The starting design is a 64-residue minibinder that lays its second helix along archaeal prefoldin subunit alpha, with its first helix adding support from the side. All effects on binding described here come from structure prediction, and neither they nor the structures have been measured in a laboratory.

Target sequence: MANEEELNRLAAELQVQQSNGEAIRQQIQAMQSSLLEIGAAMNAVQNLKKVKGDTLVPLGAGVFLSCPKPDPERVVINIGANVMVQKKPEEAVKLLEERQKAIRDAISSAQQDLEQAVSAIDEIKKRANSIAAEEGRNVRPPKE

Starting binder: MSPRERLRRRIEARIAELRAMIAATERLQEARASRGLPPSRRNDNALQMYRIELRNFLDALAEL

Structure prediction before any mutation:
């Protein structure tokens, strides 16, 4: 029947859109995790001057390396492609704020893409239900 | 080659890559505009990120 071909096409479209929606959700989760990591880094950089005395670096198994107090006026930051540059804390915070803004914009765009995928899924389901209702009227139901 | 010269070449290579990626992405948006389509949001986000990285690399090159 023509309805069976249409339902098969709708099922294929549904699978594509559901897969697309799940990929977008995973991208949003990854970007949200990146925002949290950047926020924590900004907080640590902004509080660098509050560090007193030597810093203990854990090596594992309850062993620590004692390091001199870090220089509160210098951080090293990866600007991409594993190129490390030295920045003042305020410059590093500005750079990190730029990254956060770009990520927030990307999340907003991904949320809009997700809304479109959800709308497509809903339309596919509505069309499939309409075809199923037509098929029910065209096929005599078994007598109770 | 000195370590500073190796770093400079790495920075210059990345700048060239970023410029190529920006140009390619801009061409995709221009092609969409010529067909009456709205710009791709993914391409706009990529451009934003590429341009941020490019600025940082140009700054790093200037500080060498």
């Amino acid at each position: 029947m023509a309805n069976e071909e249409e339902l098969n096409r709708l099922a294929a479209e549904l699978q594509v859109q559901q897969s697309n929606g799940e990929a977008i959700r995973q991208q949003i989760q990854a970007m949200q995790s990146s925002l949290l990591e950047i926020g924590a880094a900004m907080n640590a950089v902004q509080n660098l001057k509050k560090v007193k005395g030597d810093t203990l670096v854990p090596l594992g198994a309850g062993v620590f390396l004692s390091c001199p107090k870090p220089d509160p006026e210098r951080v090293v930051i990866n600007i991409g492609a594993n190129v490390m540059v030295q920045k003042k804390p305020e410059e590093a915070v500005k750079l990190l704020e730029e990254r956060q803004k770009a990520i927030r914009d990307a999340i907003s765009s991904a949320q809009q893409d997700l809304e479109q995928a959800v709308s497509a899924i809903d339309e596919i389901k509505k069309r499939a239900n309409s075809i199923a209702a037509e098929e029910g009227r065209n096929v005599r139901p078994p007598k109770e | 080659m000195s370590p500073r010269e190796r770093l400079r070449r790495r920075i210059e290579a990345r700048i060239a890559e970023l410029r190529a990626m920006i140009a390619a992405t801009e061409r995709l948006q221009e092609a969409r505009a010529s067909r009456g389509l709205p710009p791709s949001r993914r391409n706009d986000n990529a451009l934003q990120m590429y341009r941020i990285e490019l600025r940082n690399f140009l700054d790093a090159l200037a500080e060498l």

At the beginning of the binder's second helix, Arg41 and Arg42 form salt bridges with target Asp113. Binder residues Asn45, Gln48, Met49, Ile52 and Arg55 follow the same target helix from Ser109 to Glu98. Farther along, binder Asn56 and Phe57 meet a largely nonpolar patch around target Ile79, and binder Glu63 pairs with target Lys87. From the first helix, Arg10, Ile11 and Arg14 reach the target's Ala81 and Val83.

The first trial puts histidine in place of the binder's Gln48, and predicted affinity decreases. Glutamine rests against target Ala102 and hydrogen-bonds to target Asp105. The histidine variant cannot be placed reliably, so its contacts are unknown, though a stiff ring may struggle to reproduce a bond made by a flexible amide. Gln48 stays.

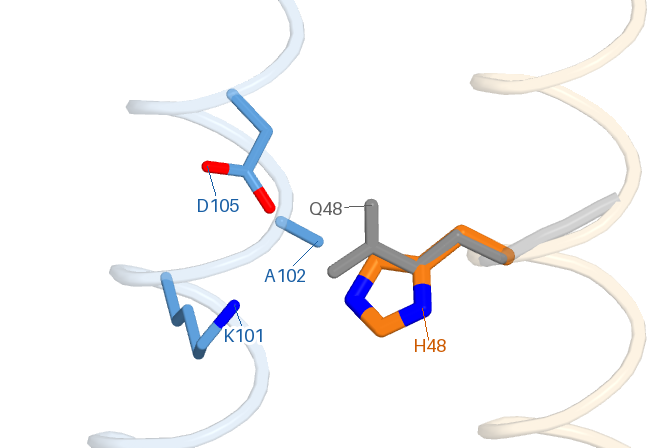
Binder Gln48 (gray) and the histidine replacing it (orange) are shown with target Lys101, Ala102 and Asp105 (blue). Here and below, any dashes link polar atoms that lie close in one sampled model; the text counts only contacts that most of the models share.

Glutamate in place of binder Met49 is computed to be unfavorable. Methionine lies against target Ala102, whereas glutamate finds no lasting partner, and binder Ile52 also loses its contact with target Glu98. A negative charge is probably a poor substitute for a nonpolar chain beside an alanine methyl group. The binder keeps its methionine.

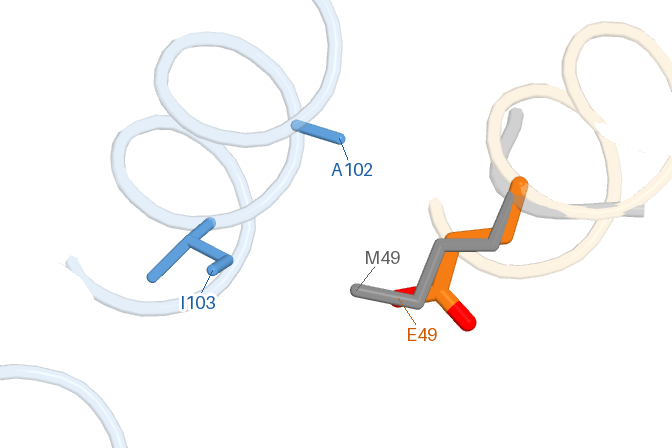
Glutamate in place of binder Met49, with target Ala102 and Ile103.

With histidine in place of binder Phe57, predicted affinity increases. The new ring covers the same target residues as the old one, Ile79, Gly80 and Val83, and adds a hydrogen bond to the backbone of Gly80. Binder Glu53 also settles against that glycine. Having no side chain, glycine leaves its backbone accessible, which likely suits a ring that can both pack and hydrogen-bond. The His57 variant becomes the best design so far.

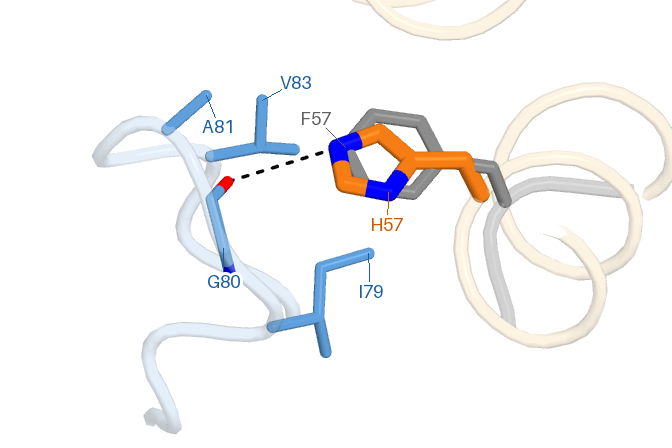
Histidine in place of binder Phe57, with target Ile79, Gly80, Ala81 and Val83.

Proline in place of Leu7, in the binder's first helix, lowers predicted affinity. Leucine only grazes target Val83, and proline makes no consistent contact. So little is lost directly that the likelier cause is the helix itself: proline lacks the backbone hydrogen that helical bonding needs and may distort this segment. The change is dropped.

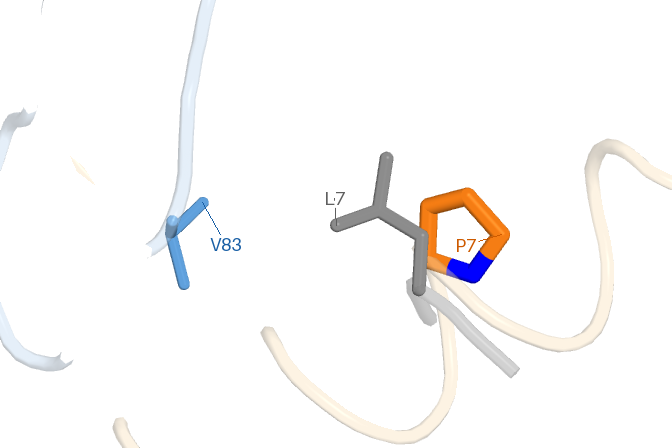
Proline in place of binder Leu7, with target Val83.

Back on the second helix, valine in place of Ile52 is computed to be unfavorable. Isoleucine presses against target Glu98, which valine, one carbon smaller, scarcely reaches. Binder Gln48 gains packing against target Asp105, but binder Arg10 loses its hydrogen bond to target Ala81, and binder Arg41 lets go of target Gln112. The position seems to need more reach than valine offers, and Ile52 remains.

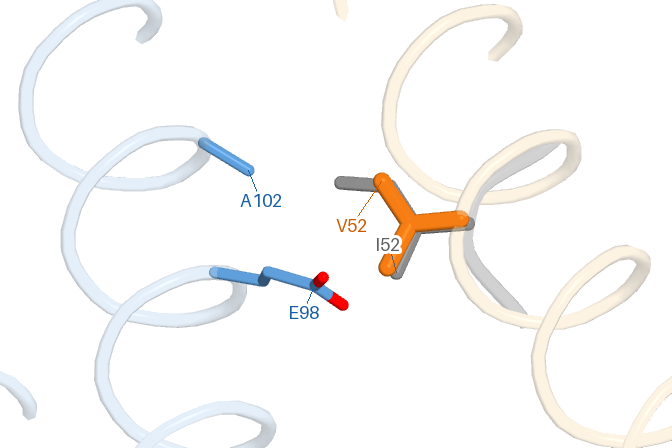
Valine in place of binder Ile52, with target Glu98 and Ala102.

Leucine in place of the same Ile52 leaves predicted affinity about level. It keeps the contact with target Glu98 and also touches target Arg99. Both charged residues have hydrocarbon stems, and a nonpolar side chain of this size can apparently lie against them however it branches. With no clear gain, the best design so far retains isoleucine.

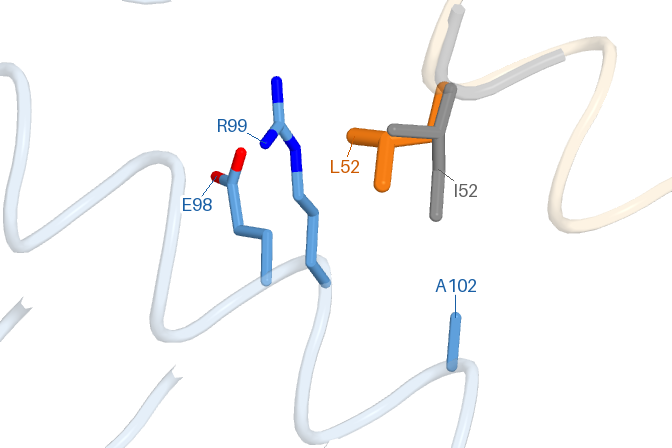
Leucine in place of binder Ile52, with target Glu98, Arg99 and Ala102.

The next trial puts lysine in place of binder Asn56, and predicted affinity decreases sharply. Asparagine fits against target Ile79 and Leu95, while the lysine variant yields no dependable arrangement of the complex. A long, charged side chain plausibly has neither room nor a partner between those two hydrophobic residues. Lysine is set aside.

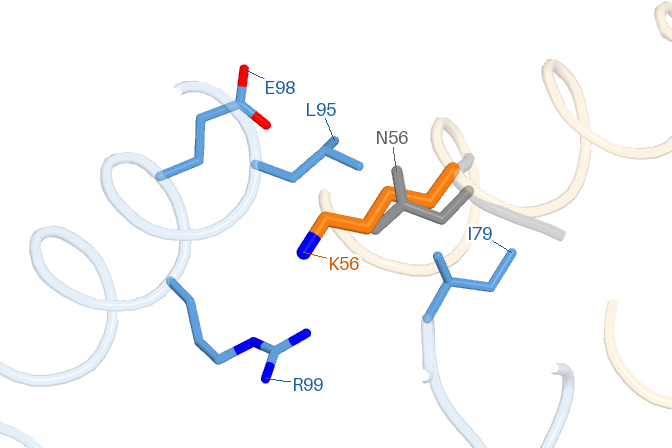
Lysine in place of binder Asn56, with target Ile79, Leu95, Glu98 and Arg99.

Glutamine in place of binder Asn45 is computed to be unfavorable. Both amides touch target Ala106 and hydrogen-bond to target Ser109. Nearby, binder Arg41 gains a hydrogen bond to that serine and stops packing against target Gln112. These small shifts do not clearly explain the result, and the change is not kept.

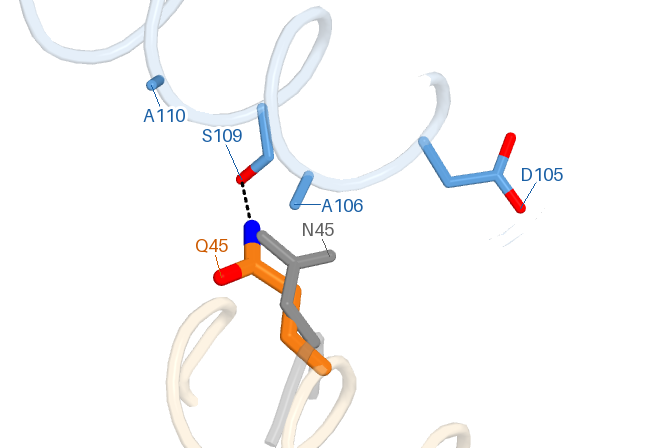
Glutamine in place of binder Asn45, with target Asp105, Ala106, Ser109 and Ala110.

Tyrosine in place of binder Glu53 brings a large decrease in predicted affinity. Glutamate sits against target Gly80, but with tyrosine the binder's placement is too uncertain to read contacts from. The ring may crowd the target backbone, or the lost charge may matter, and this trial cannot separate the two. Glu53 stays.

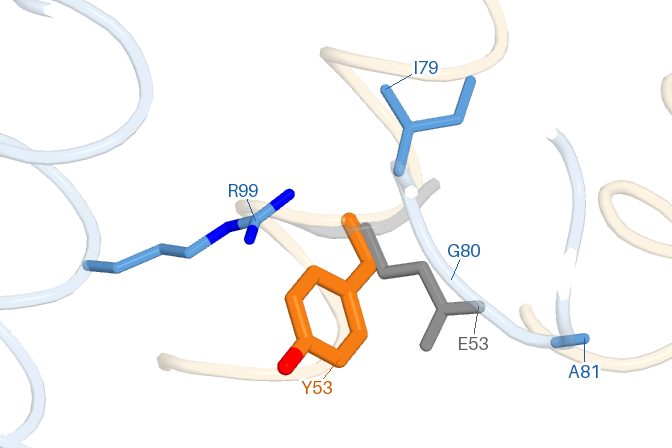
Tyrosine in place of binder Glu53, with target Ile79, Gly80, Ala81 and Arg99.

Alanine in place of binder Asn56 is computed to be favorable. Its methyl group still meets target Ile79 and Leu95, and binder Ile52 now also leans on target Arg99. The gain comes even though binder Arg10 loses its bond to target Ala81 and binder Glu63 its salt bridge with target Lys87. Burying a polar amide against hydrocarbon is costly, so a small nonpolar residue probably fits better, a reading that also agrees with the lysine result. Ala56 joins His57 in the best design so far.

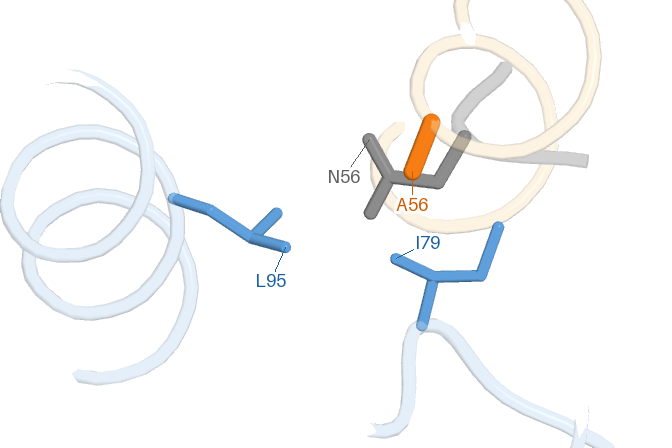
Alanine in place of binder Asn56, with target Ile79 and Leu95.

With phenylalanine in place of binder Asn45, predicted affinity increases. The hydrogen bond to target Ser109 goes, but the ring spreads over target Ala102 and Ile103 as well as Ala106. Binder Arg41 shifts from target Gln112 to Gln27 and Ala110, and binder Met49 loses touch with target Ala102. The two small alanines appear to leave a nonpolar hollow that an aromatic ring fills better than either amide does. Phe45 is carried forward with Ala56 and His57.

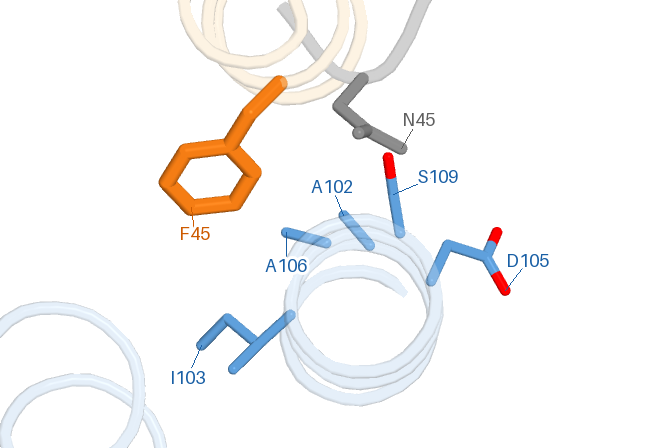
Phenylalanine in place of binder Asn45, with target Ala102, Ile103, Ala106 and Ser109.

Histidine in place of binder Arg41 is computed to be roughly neutral. Arginine makes a salt bridge with target Asp113, hydrogen-bonds to target Gln27 and lies along target Ser109 and Ala110. Histidine reaches only Ser109 and Asp113, but it hydrogen-bonds to the aspartate, which may be enough to compensate. Arg41 is retained.

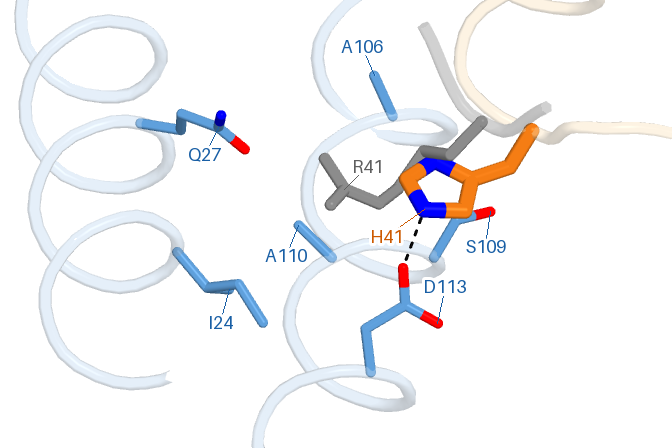
Histidine in place of binder Arg41, with target Gln27, Ser109, Ala110 and Asp113.

When glutamine stands in place of binder Glu53, predicted affinity decreases steeply. Both residues rest on target Gly80, so the contacts do not account for it. Because glutamine is nearly the same shape, and both it and tyrosine are neutral, the negative charge may be what counts here, although no salt bridge to the target is seen. Glutamate keeps its place.

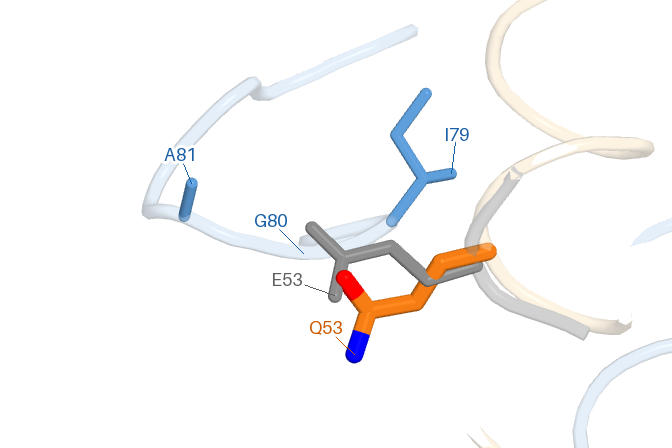
Glutamine in place of binder Glu53, with target Ile79, Gly80 and Ala81.

Glycine in place of Ala16, in the binder's first helix, makes no appreciable difference to predicted affinity. Neither residue has a stable contact with the target. Glycine tends to loosen helices, but no such cost shows here, and the alanine stays.

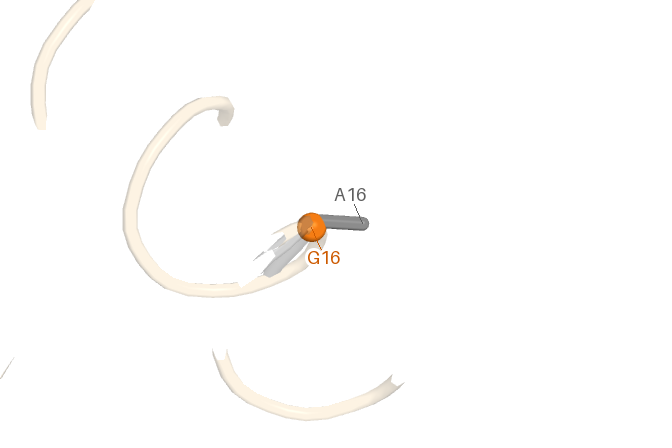
Glycine in place of binder Ala16, with no target residue near enough to draw.

In the loop between the binder's helices, glutamate in place of Leu37 leaves predicted affinity essentially unchanged. Neither side chain engages the target in a lasting way, which probably explains why a swap from nonpolar to charged is tolerated. The change is not adopted.

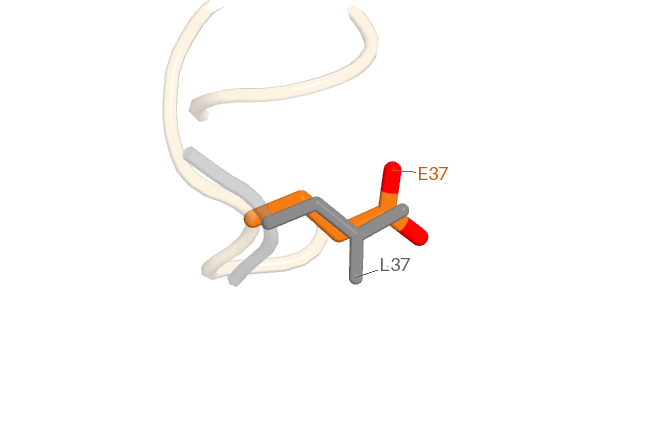
Glutamate in place of binder Leu37, with no target residue close enough to appear.

Asparagine in place of binder Ile52 is computed to be strongly unfavorable. Isoleucine lies across target Glu98 and Arg99, while asparagine just brushes Glu98. The losses spread in both directions: binder Ala56 parts from target Leu95, and binder Arg41 from target Gln27 and Ala110. This suggests that nonpolar bulk at position 52 helps seat the whole helix. Ile52 is kept.

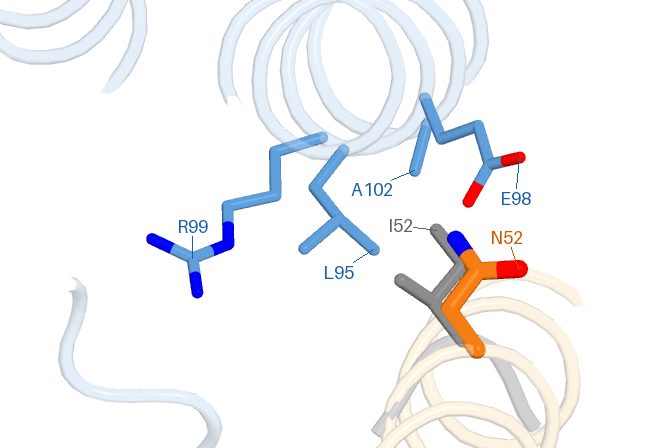
Asparagine in place of binder Ile52, with target Leu95, Glu98, Arg99 and Ala102.

Methionine in place of binder Arg41 decreases predicted affinity. It still touches target Ser109 but gives up the contacts with target Gln27, Ala110 and Asp113. Histidine also loses the first two at no evident cost, so the polar bond to Asp113 looks like the important one. Arginine remains.

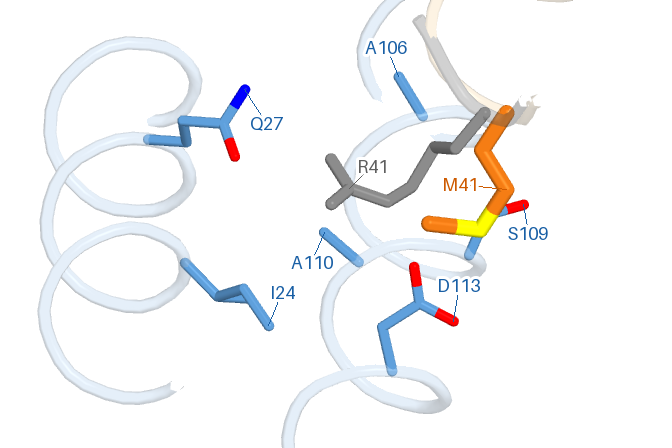
Methionine in place of binder Arg41, with target Gln27, Ser109, Ala110 and Asp113.

With lysine in place of binder Ile52, predicted affinity decreases greatly. Isoleucine's packing against target Glu98 and Arg99 gives way to a complex that cannot be modelled with confidence. Lysine might seem a natural partner for the glutamate, but it would also sit near the arginine, and the other variants here point to a need for nonpolar bulk. The change is discarded.

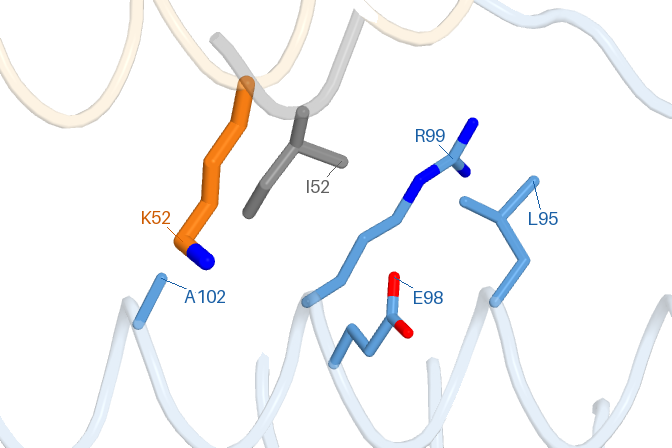
Lysine in place of binder Ile52, with target Leu95, Glu98, Arg99 and Ala102.

The best design overall has phenylalanine in place of Asn45, alanine in place of Asn56 and histidine in place of Phe57. Its predicted affinity is far higher than that of the starting design, and its interface is modelled with confidence. In that model binder Arg10 again hydrogen-bonds to the backbone of target Ala81, while binder Glu63 lies near the like charge of target Glu91.

Final binder: MSPRERLRRRIEARIAELRAMIAATERLQEARASRGLPPSRRNDFALQMYRIELRAHLDALAEL

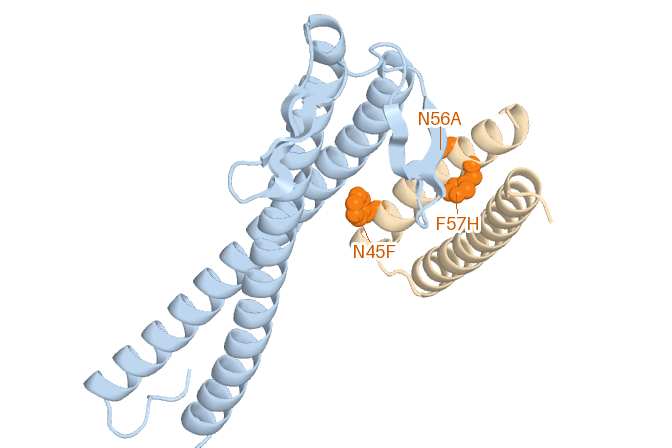
The whole final complex, with the target in pale blue, the binder in pale orange and the side chains that differ from the start as orange spheres.

Against this target, the predictions favor a binder whose second helix carries the interface, with nonpolar packing in the middle and polar bonds toward each end. They favor an aromatic ring at position 45 over target Ala102, Ile103 and Ala106, isoleucine or leucine at 52 against target Glu98 and Arg99, and a small nonpolar residue at 56 beside target Ile79 and Leu95. At 57 they prefer a ring that also hydrogen-bonds to the backbone of target Gly80, and at 41 a side chain that can bond to target Asp113. The binder's Gln48, Met49 and especially Glu53 fare better than the replacements tried.

The predictions argue against lysine at 52 or 56, a shorter or polar residue at 52, glutamate at 49, loss of the acid at 53, a nonpolar side chain at 41 and proline within the first helix. The changes tried away from the interface, at binder positions 16 and 37, offer no computed gain.